Designing a minibinder for a putative quinol monooxygenase from Rhizobium

Target sequence: MVRLKIHPGKLDEFKRIAADSIRVAREKDTGTIRYDIFLNDNETEAVVYEEFANPAARLEHLANLDGNVAGMLAIVDMQAVVSF

Starting binder: SSSSKEVKFSVDPDGKNYEVSVELDGRIIVVRARVNEDNTVDLFLEIRRLDGTIIFRRPLERLDLKDFKISPAFIYLLAFTALQDVIEALEALQ

Computed backbone of the complex, before any changes:
């Protein structure tokens, strides 16, 4: 699970990249079990749920998303999840 | 219970050494990714004091990415994934 804080004013671009990333995963990935993106109620943050068959499937997924990853990193802050 | 912590990304001036880091419990947990000329990537774990002093360093793994197109964004997410895995492993030791 990956958490993202969307930069102010970047919501429309985020939605475009997210939709394309889901399409790319559906069309190009061979080992991705789940790749879902959800927005919170006020659309300032997103959660990405990912599940892969094996480590090689994750590498394939990252490679297929290449330019979309770069676009996303320009408009979000990545968050690490810490449990207590 | 859980919380989220902002992850910082940087690359050294040589364009080949990337890092992702998070401040956690008064330390900085860092994954460094060194991109080699043969399209392999070495991942390292570092734990640093807030002043940047490395107090623990170990290799994590070496990835053969010769079959992949590698970009800065690809390396950052690879390093971020490793960072999240390290955090989860550290929590399992508590």
């Amino acid at each position: 699970m990956v958490r993202l804080k969307i930069h102010p004013g970047k919501l429309d671009e985020f939605k475009r990249i997210a939709a394309d990333s889901i399409r790319v995963a559906r069309e190009k990935d061979t080992g991705t079990i789940r790749y879902d993106i959800f927005l919170n109620d006020n659309e300032t943050e997103a959660v990405v749920y990912e599940e892969f068959a094996n480590p090689a499937a994750r590498l394939e997924h990252l490679a297929n998303l290449d330019g979309n990853v770069a676009g996303m990193l320009a408009i979000v802050d990545m968050q690490a999840v810490v449990s207590f | 219970s859980s919380s989220s912590k902002e992850v910082k990304f940087s690359v050294d001036p040589d364009g080949k050494n990337y890092e992702v880091s998070v401040e956690l419990d008064g330390r900085i947990i860092v994954v460094r990714a060194r991109v080699n000329e043969d399209n392999t990537v070495d991942l390292f774990l570092e734990i640093r004091r807030l002043d940047g002093t490395i107090i623990f360093r170990r290799p994590l793994e070496r990835l053969d990415l010769k079959d992949f197109k590698i970009s800065p964004a690809f390396i950052y997410l690879l390093a971020f994934t490793a960072l999240q895995d390290v955090i989860e492993a550290l929590e399992a030791l508590q």

All structures and outcomes here come from computation, not from experiment.

1. Problem: How does V7E/A73V compare with the starting design? Solution: It ranks far worse, with no reliable placement on the target. In the original binder, loop residue Val7 pairs its backbone with target Met78 and also touches Gln79 and Ala80, while helical Ala73 meets target Val69 and Ala70. A charge or an extra branch may suit these largely nonpolar patches poorly.

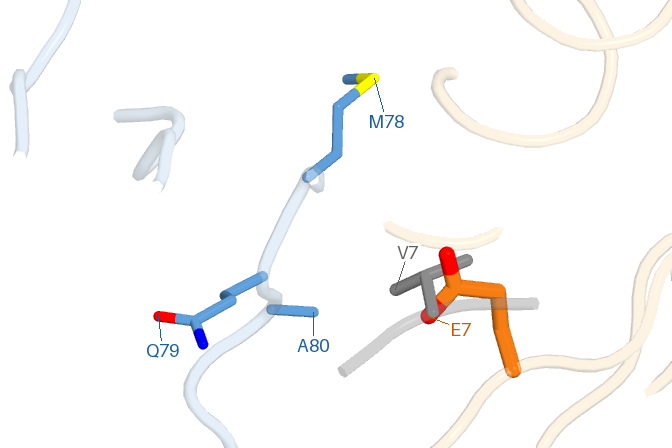
V7E beside target Met78, Gln79 and Ala80, with the old side chain gray, the new one orange and target residues blue. Throughout, dashed lines are the polar contacts of just the one model drawn; the discussion ignores those that don't recur across predictions.

2. Problem: What does S4I/F74M/F80L/D85S do? Solution: The modelled interface deteriorates sharply, leaving no trustworthy pose. Originally, binder Ser4 touches target Gln79, Phe74 covers target Leu62 and Ala63, Phe80 meets target Val2, Met78 and Gln79, and Asp85 forms a salt bridge with target Arg58. Removing aromatic rings and a charge pair together is plausibly costly.

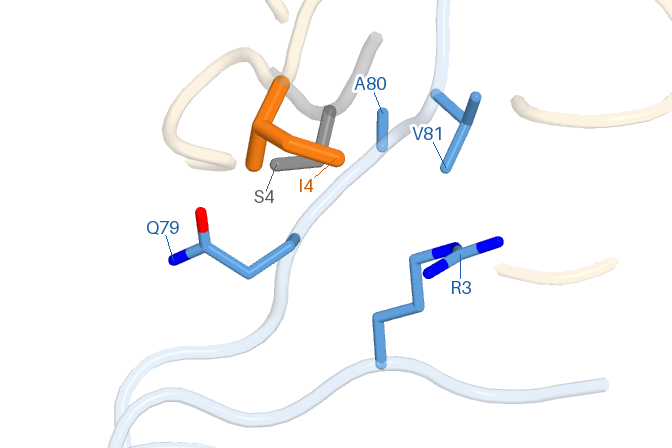
S4I near target Arg3, Gln79 and Val81.

3. Problem: How does K5R/Y76W/L78P/F80Y fare? Solution: Predicted affinity is much lower, and the complex cannot be modelled reliably. Binder Lys5 normally pairs with the backbone of target Ala80, and Tyr76 rests against target Leu73. Binder Leu78 only grazes the target, but proline there could disrupt the helix carrying positions 76 and 80.

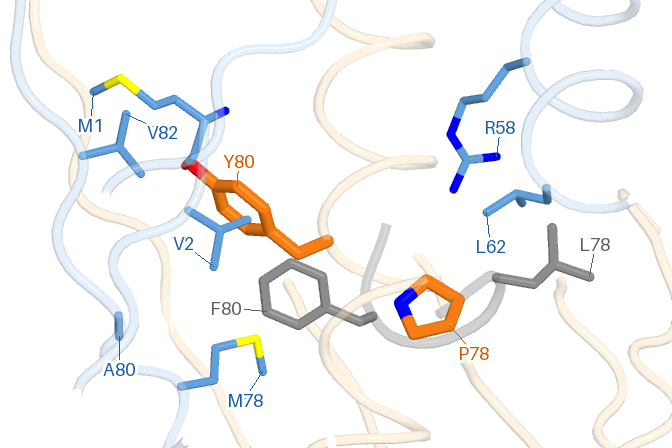
F80Y and L78P with target Val2, Arg58, Leu62 and Met78.

4. Problem: What follows from S3E/F80Y? Solution: The variant ranks better and becomes the current lead. Binder Glu3 retains serine's backbone pairing with target Val82 and its contact with Phe84. Binder Tyr80 stays against target Val2 and Met78 and now hydrogen-bonds to the Gln79 backbone. That bond, made possible by the added hydroxyl, is the likeliest benefit, although neither change is tested alone.

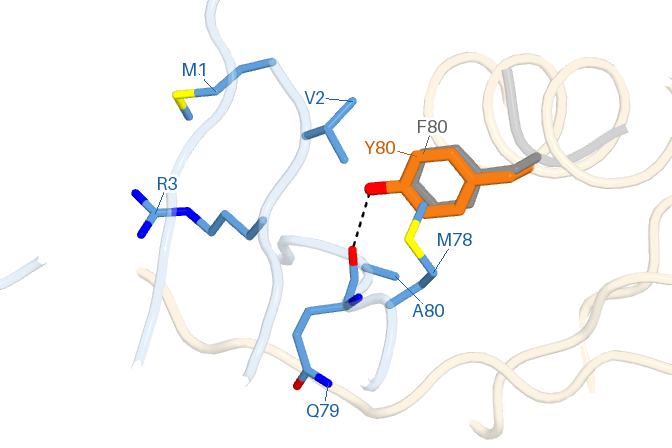
F80Y among target Val2, Met78 and Gln79.

5. Problem: How does S2E/S4L/L93M compare with the current lead? Solution: Predicted affinity is much higher, and all three changes are kept. On the binder's first strand, Ser2 has little contact, whereas Glu2 forms a salt bridge with target Arg3 and touches Val81. Binder Leu4 trades a hydrogen bond to target Gln79 for broader contact with Arg3, Gln79 and Val81. The longer side chains probably cover this strand surface better. Binder position 93 makes no persistent contact either way.

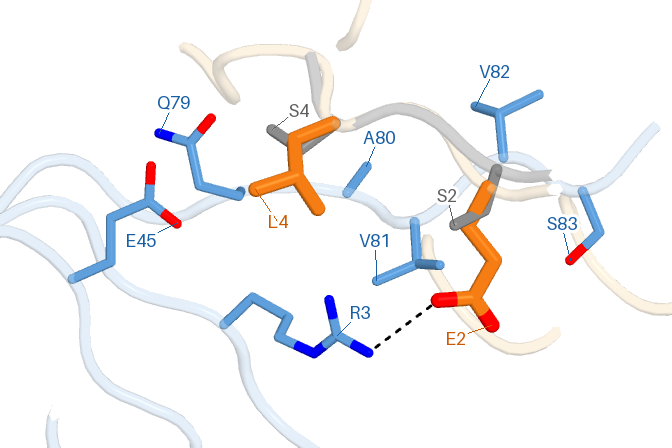
S4L and S2E facing target Arg3, Gln79 and Val81.

6. Problem: What is the effect of E2F/E6Y/T81K? Solution: It is expected to reduce affinity greatly. Binder Phe2 still touches target Val81 but cannot pair with Arg3. Binder Tyr6 removes a like-charge encounter with target Asp77, and Lys81 gains a salt bridge to target Glu50, yet these do not compensate. Lys81 also sits against positively charged target Arg58, which may add to the cost.

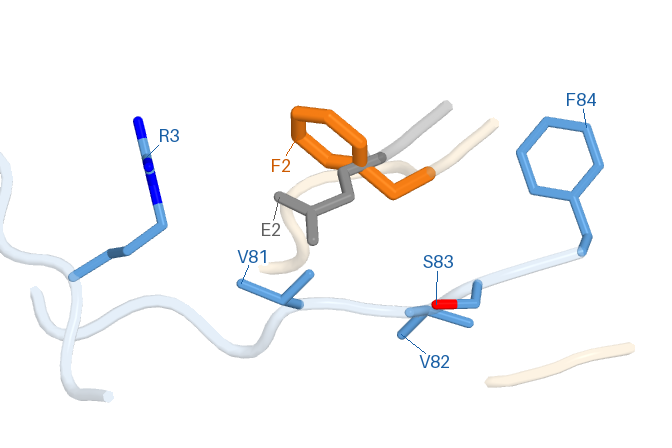
E2F near target Arg3 and Val81.

7. Problem: Where does E2G/F68Y rank? Solution: Far worse than the current lead. Binder Gly2 gives up the salt bridge to target Arg3, and Ser1 loses its backbone pairing with target Phe84, suggesting that flexible glycine frays the strand. In a binder loop, Tyr68 keeps contact with target Leu59 and exchanges Glu60 for Ala63.

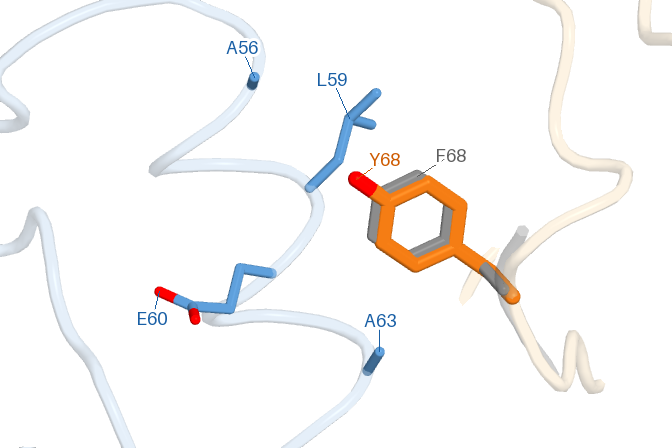
F68Y beside target Leu59, Glu60 and Ala63.

8. Problem: What does L78I do on its own? Solution: Predicted affinity is essentially unchanged, and leucine stays. This binder helix position shifts its contact from target Leu62 to Leu59, apparently an even exchange between similar nonpolar groups.

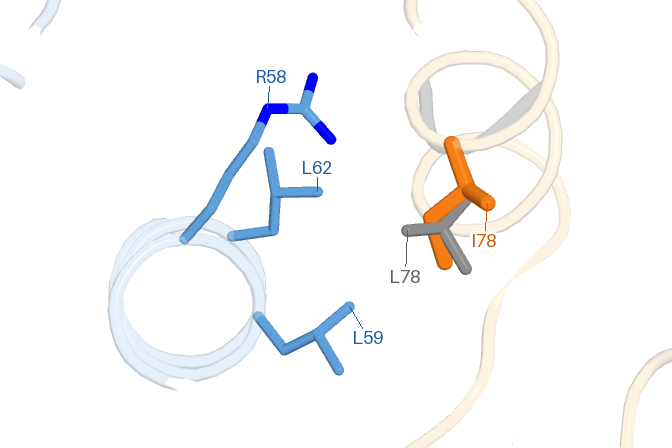
L78I near target Leu59 and Leu62.

9. Problem: How does S1A/K5R/E6Q/V7K perform? Solution: It ranks far worse and finds no dependable binding position. In the current lead, binder Ser1, Lys5 and Val7 pair with the backbones of target Phe84, Ala80 and Met78, while Glu6 lies by target Asp77. Both charged replacements for Val7 have now accompanied large losses, which hints at a nonpolar preference without isolating it.

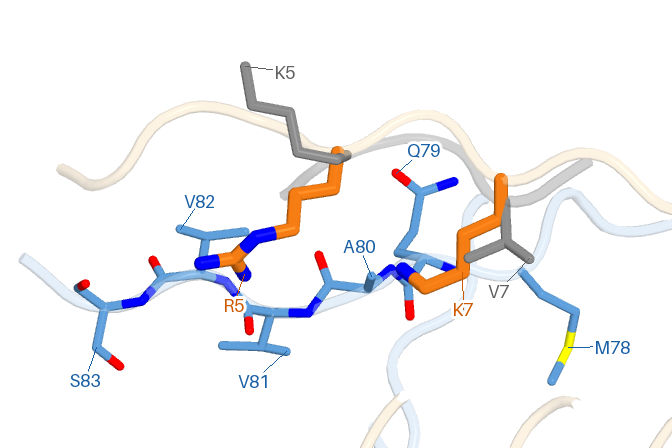
V7K and K5R, overlaid on the earlier design's pose, along target Met78 to Ser83.

10. Problem: What happens with S1Y/E2V/V22W? Solution: The modelled interface deteriorates severely, with no credible pose. Valine cannot reproduce binder Glu2's salt bridge to target Arg3. Bulky rings replace binder Ser1, at target Phe84, and Val22, which only skims target Ala80, so crowding may also contribute.

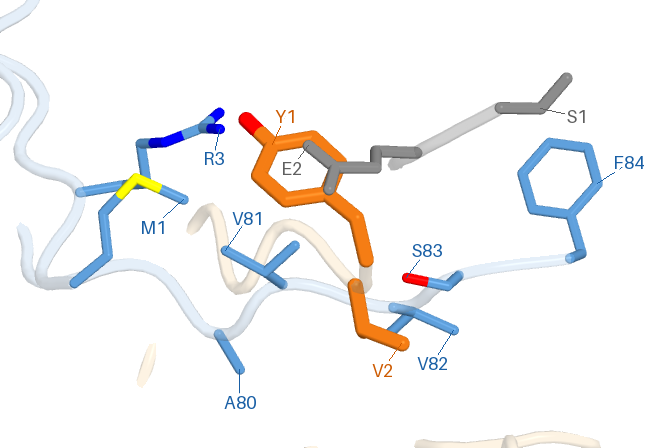
S1Y and E2V, overlaid on the earlier design's pose, near target Arg3, Val81 and Phe84.

11. Problem: What does L77M do on its own? Solution: It is expected to enhance affinity and joins the current lead. Like leucine, binder Met77 contacts target Leu62 and Val69, but it reaches Met78 in place of Leu73. Its long, unbranched side chain probably fits better into this nonpolar space between the target's helices and strand.

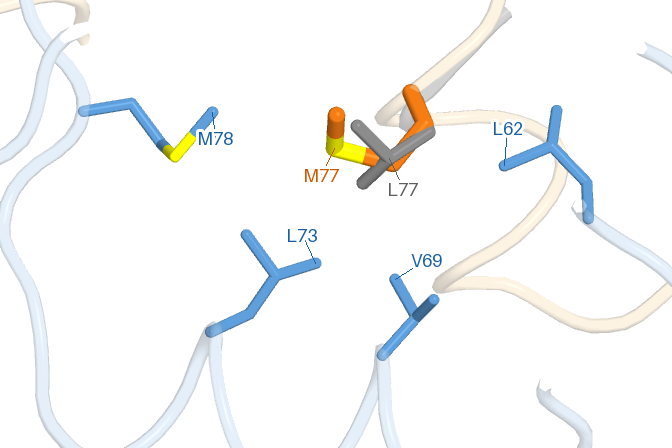
L77M among target Leu62, Val69, Leu73 and Met78.

12. Problem: How does E3D/L4I/K5Y/F9Y fare? Solution: Predicted affinity is far lower. Binder Asp3 and Tyr5 preserve the backbone pairing, but Ile4 loses target Val81, as does binder Gln84. Binder Tyr9 stays against target Met78 but swaps nonpolar contact with Leu73 for a hydrogen bond to its backbone. Reduced coverage of Val81 may matter, though no single change can be blamed.

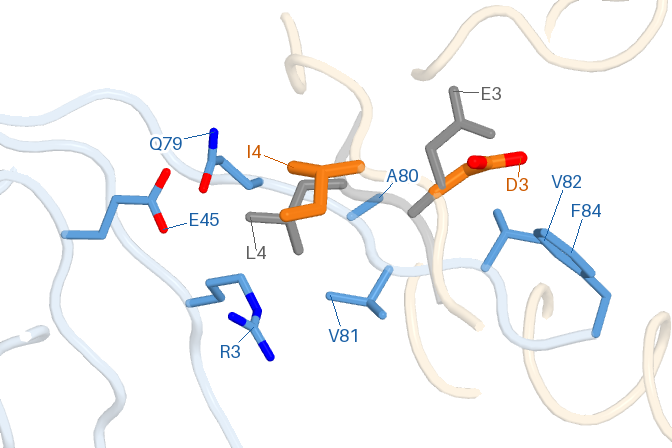
L4I and E3D with target Arg3, Gln79, Val81 and Phe84.

13. Problem: What comes of E6K/L24Y/A73I? Solution: The variant ranks far worse. Binder Lys6 turns repulsion from target Asp77 into a salt bridge, Tyr24 still meets target Val82, and Ile73 still meets target Val69 and Ala70. However, binder Ser1 releases target Phe84 and binder Phe9 leaves target Leu73. The larger side chains may displace the binder enough to outweigh the new charge pair.

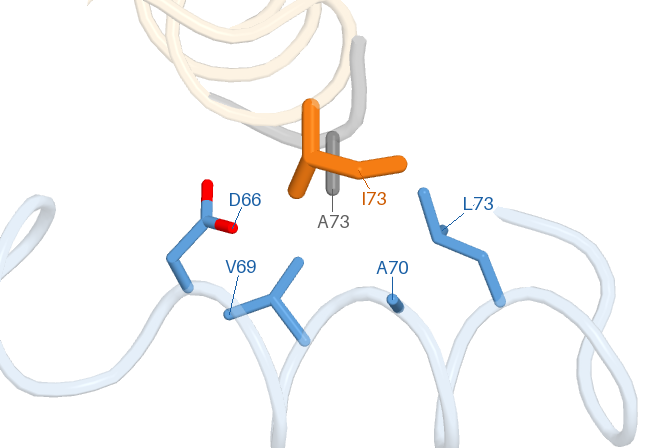
A73I opposite target Val69 and Ala70.

14. Problem: How does E6P/F56E/F68Y/I87V compare? Solution: The modelled interface improves, and all four changes carry forward. Binder Pro6 removes the negative charge near target Asp77, and Val22 settles against target Ala80. Binder Tyr68 retains only target Leu59, Val87 remains marginal, and Glu56 makes no lasting contact. Charge relief could help, but it also occurs in losing variants, so the contacts leave the gain unexplained. Tyr68's presence here points toward Gly2 as the trouble in variant 7.

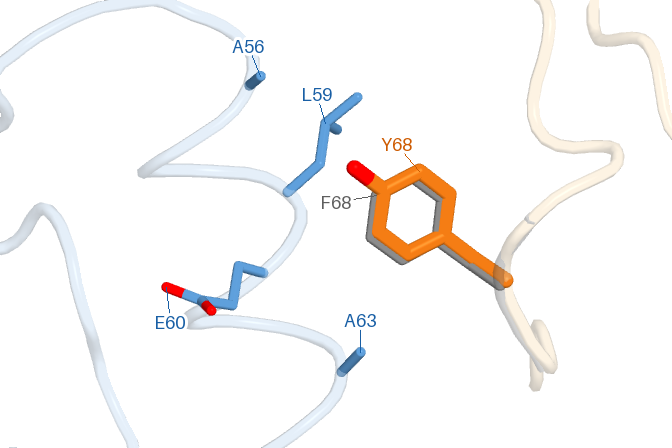
F68Y near target Ala56, Leu59, Glu60 and Ala63.

15. Problem: What is the result of A73T/L78F? Solution: Predicted affinity is lower. Binder Thr73 keeps target Val69 but loses Ala70. Binder Phe78 adds target Leu59 to its Leu62 contact, while binder Leu65 loses Leu59, perhaps displaced by the ring. A new hydrogen bond from binder Thr81 to target Arg58 does not make up the difference.

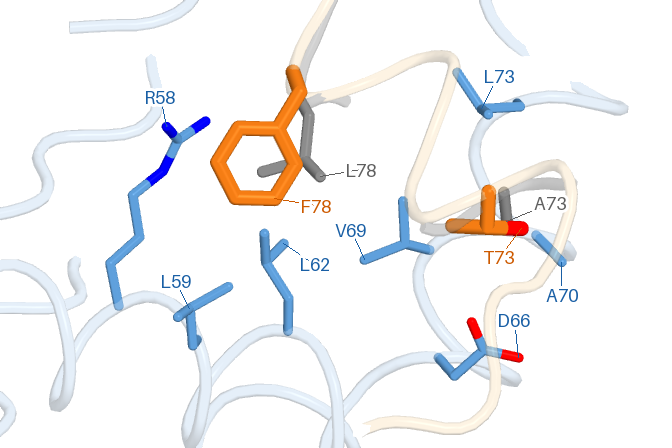
A73T and L78F with target Leu59, Leu62, Val69 and Ala70.

16. Problem: Where does A73E/M77L/Y80L/Q84E rank? Solution: Far worse, with no reliable model of the complex. The variant reverses the favorable Met77 change, puts a charge where binder Ala73 meets target Val69, and removes Tyr80's ring and its bond to target Gln79. Glutamate also cannot donate binder Gln84's hydrogen bond to the target Val81 backbone.

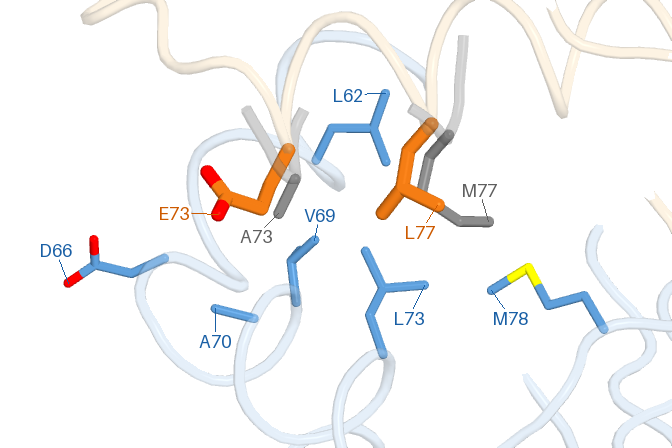
M77L and A73E near target Leu62, Val69, Ala70 and Met78.

The best design is variant 14, which ranks far better than the start and has a confidently predicted interface. It carries S2E/S3E/S4L/E6P/F56E/F68Y/L77M/F80Y/I87V/L93M.

Final binder: SEELKPVKFSVDPDGKNYEVSVELDGRIIVVRARVNEDNTVDLFLEIRRLDGTIIERRPLERLDLKDYKISPAFIYMLAYTALQDVVEALEAMQ

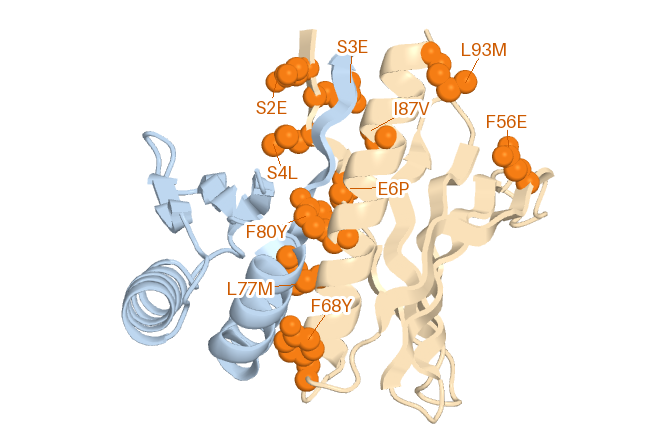
The final complex, with the target pale blue, the binder pale orange and side chains that differ from the start as orange spheres.

The predictions favor a binder whose residues 1, 3, 5 and 7 pair backbones with the target strand from Phe84 to Met78. Alongside, they favor binder Leu4 over target Val81, nonpolar Val7, and Glu2, although its salt bridge to target Arg3 is absent from the final model.

On the binder helix, they favor small Ala73 against target Val69 and Ala70, aromatic Phe74 over target Leu62, and flexible Met77 reaching target Met78. Binder Tyr80 and Gln84 supply hydrogen bonds to the backbones of target Gln79 and Val81, and position 78 accepts leucine or isoleucine. Only the changes at 77 and 78 are tested alone. With that caution, the predictions argue against replacing binder Glu2, charging position 7, enlarging Ala73, removing the ring at 80 or putting proline in the helix.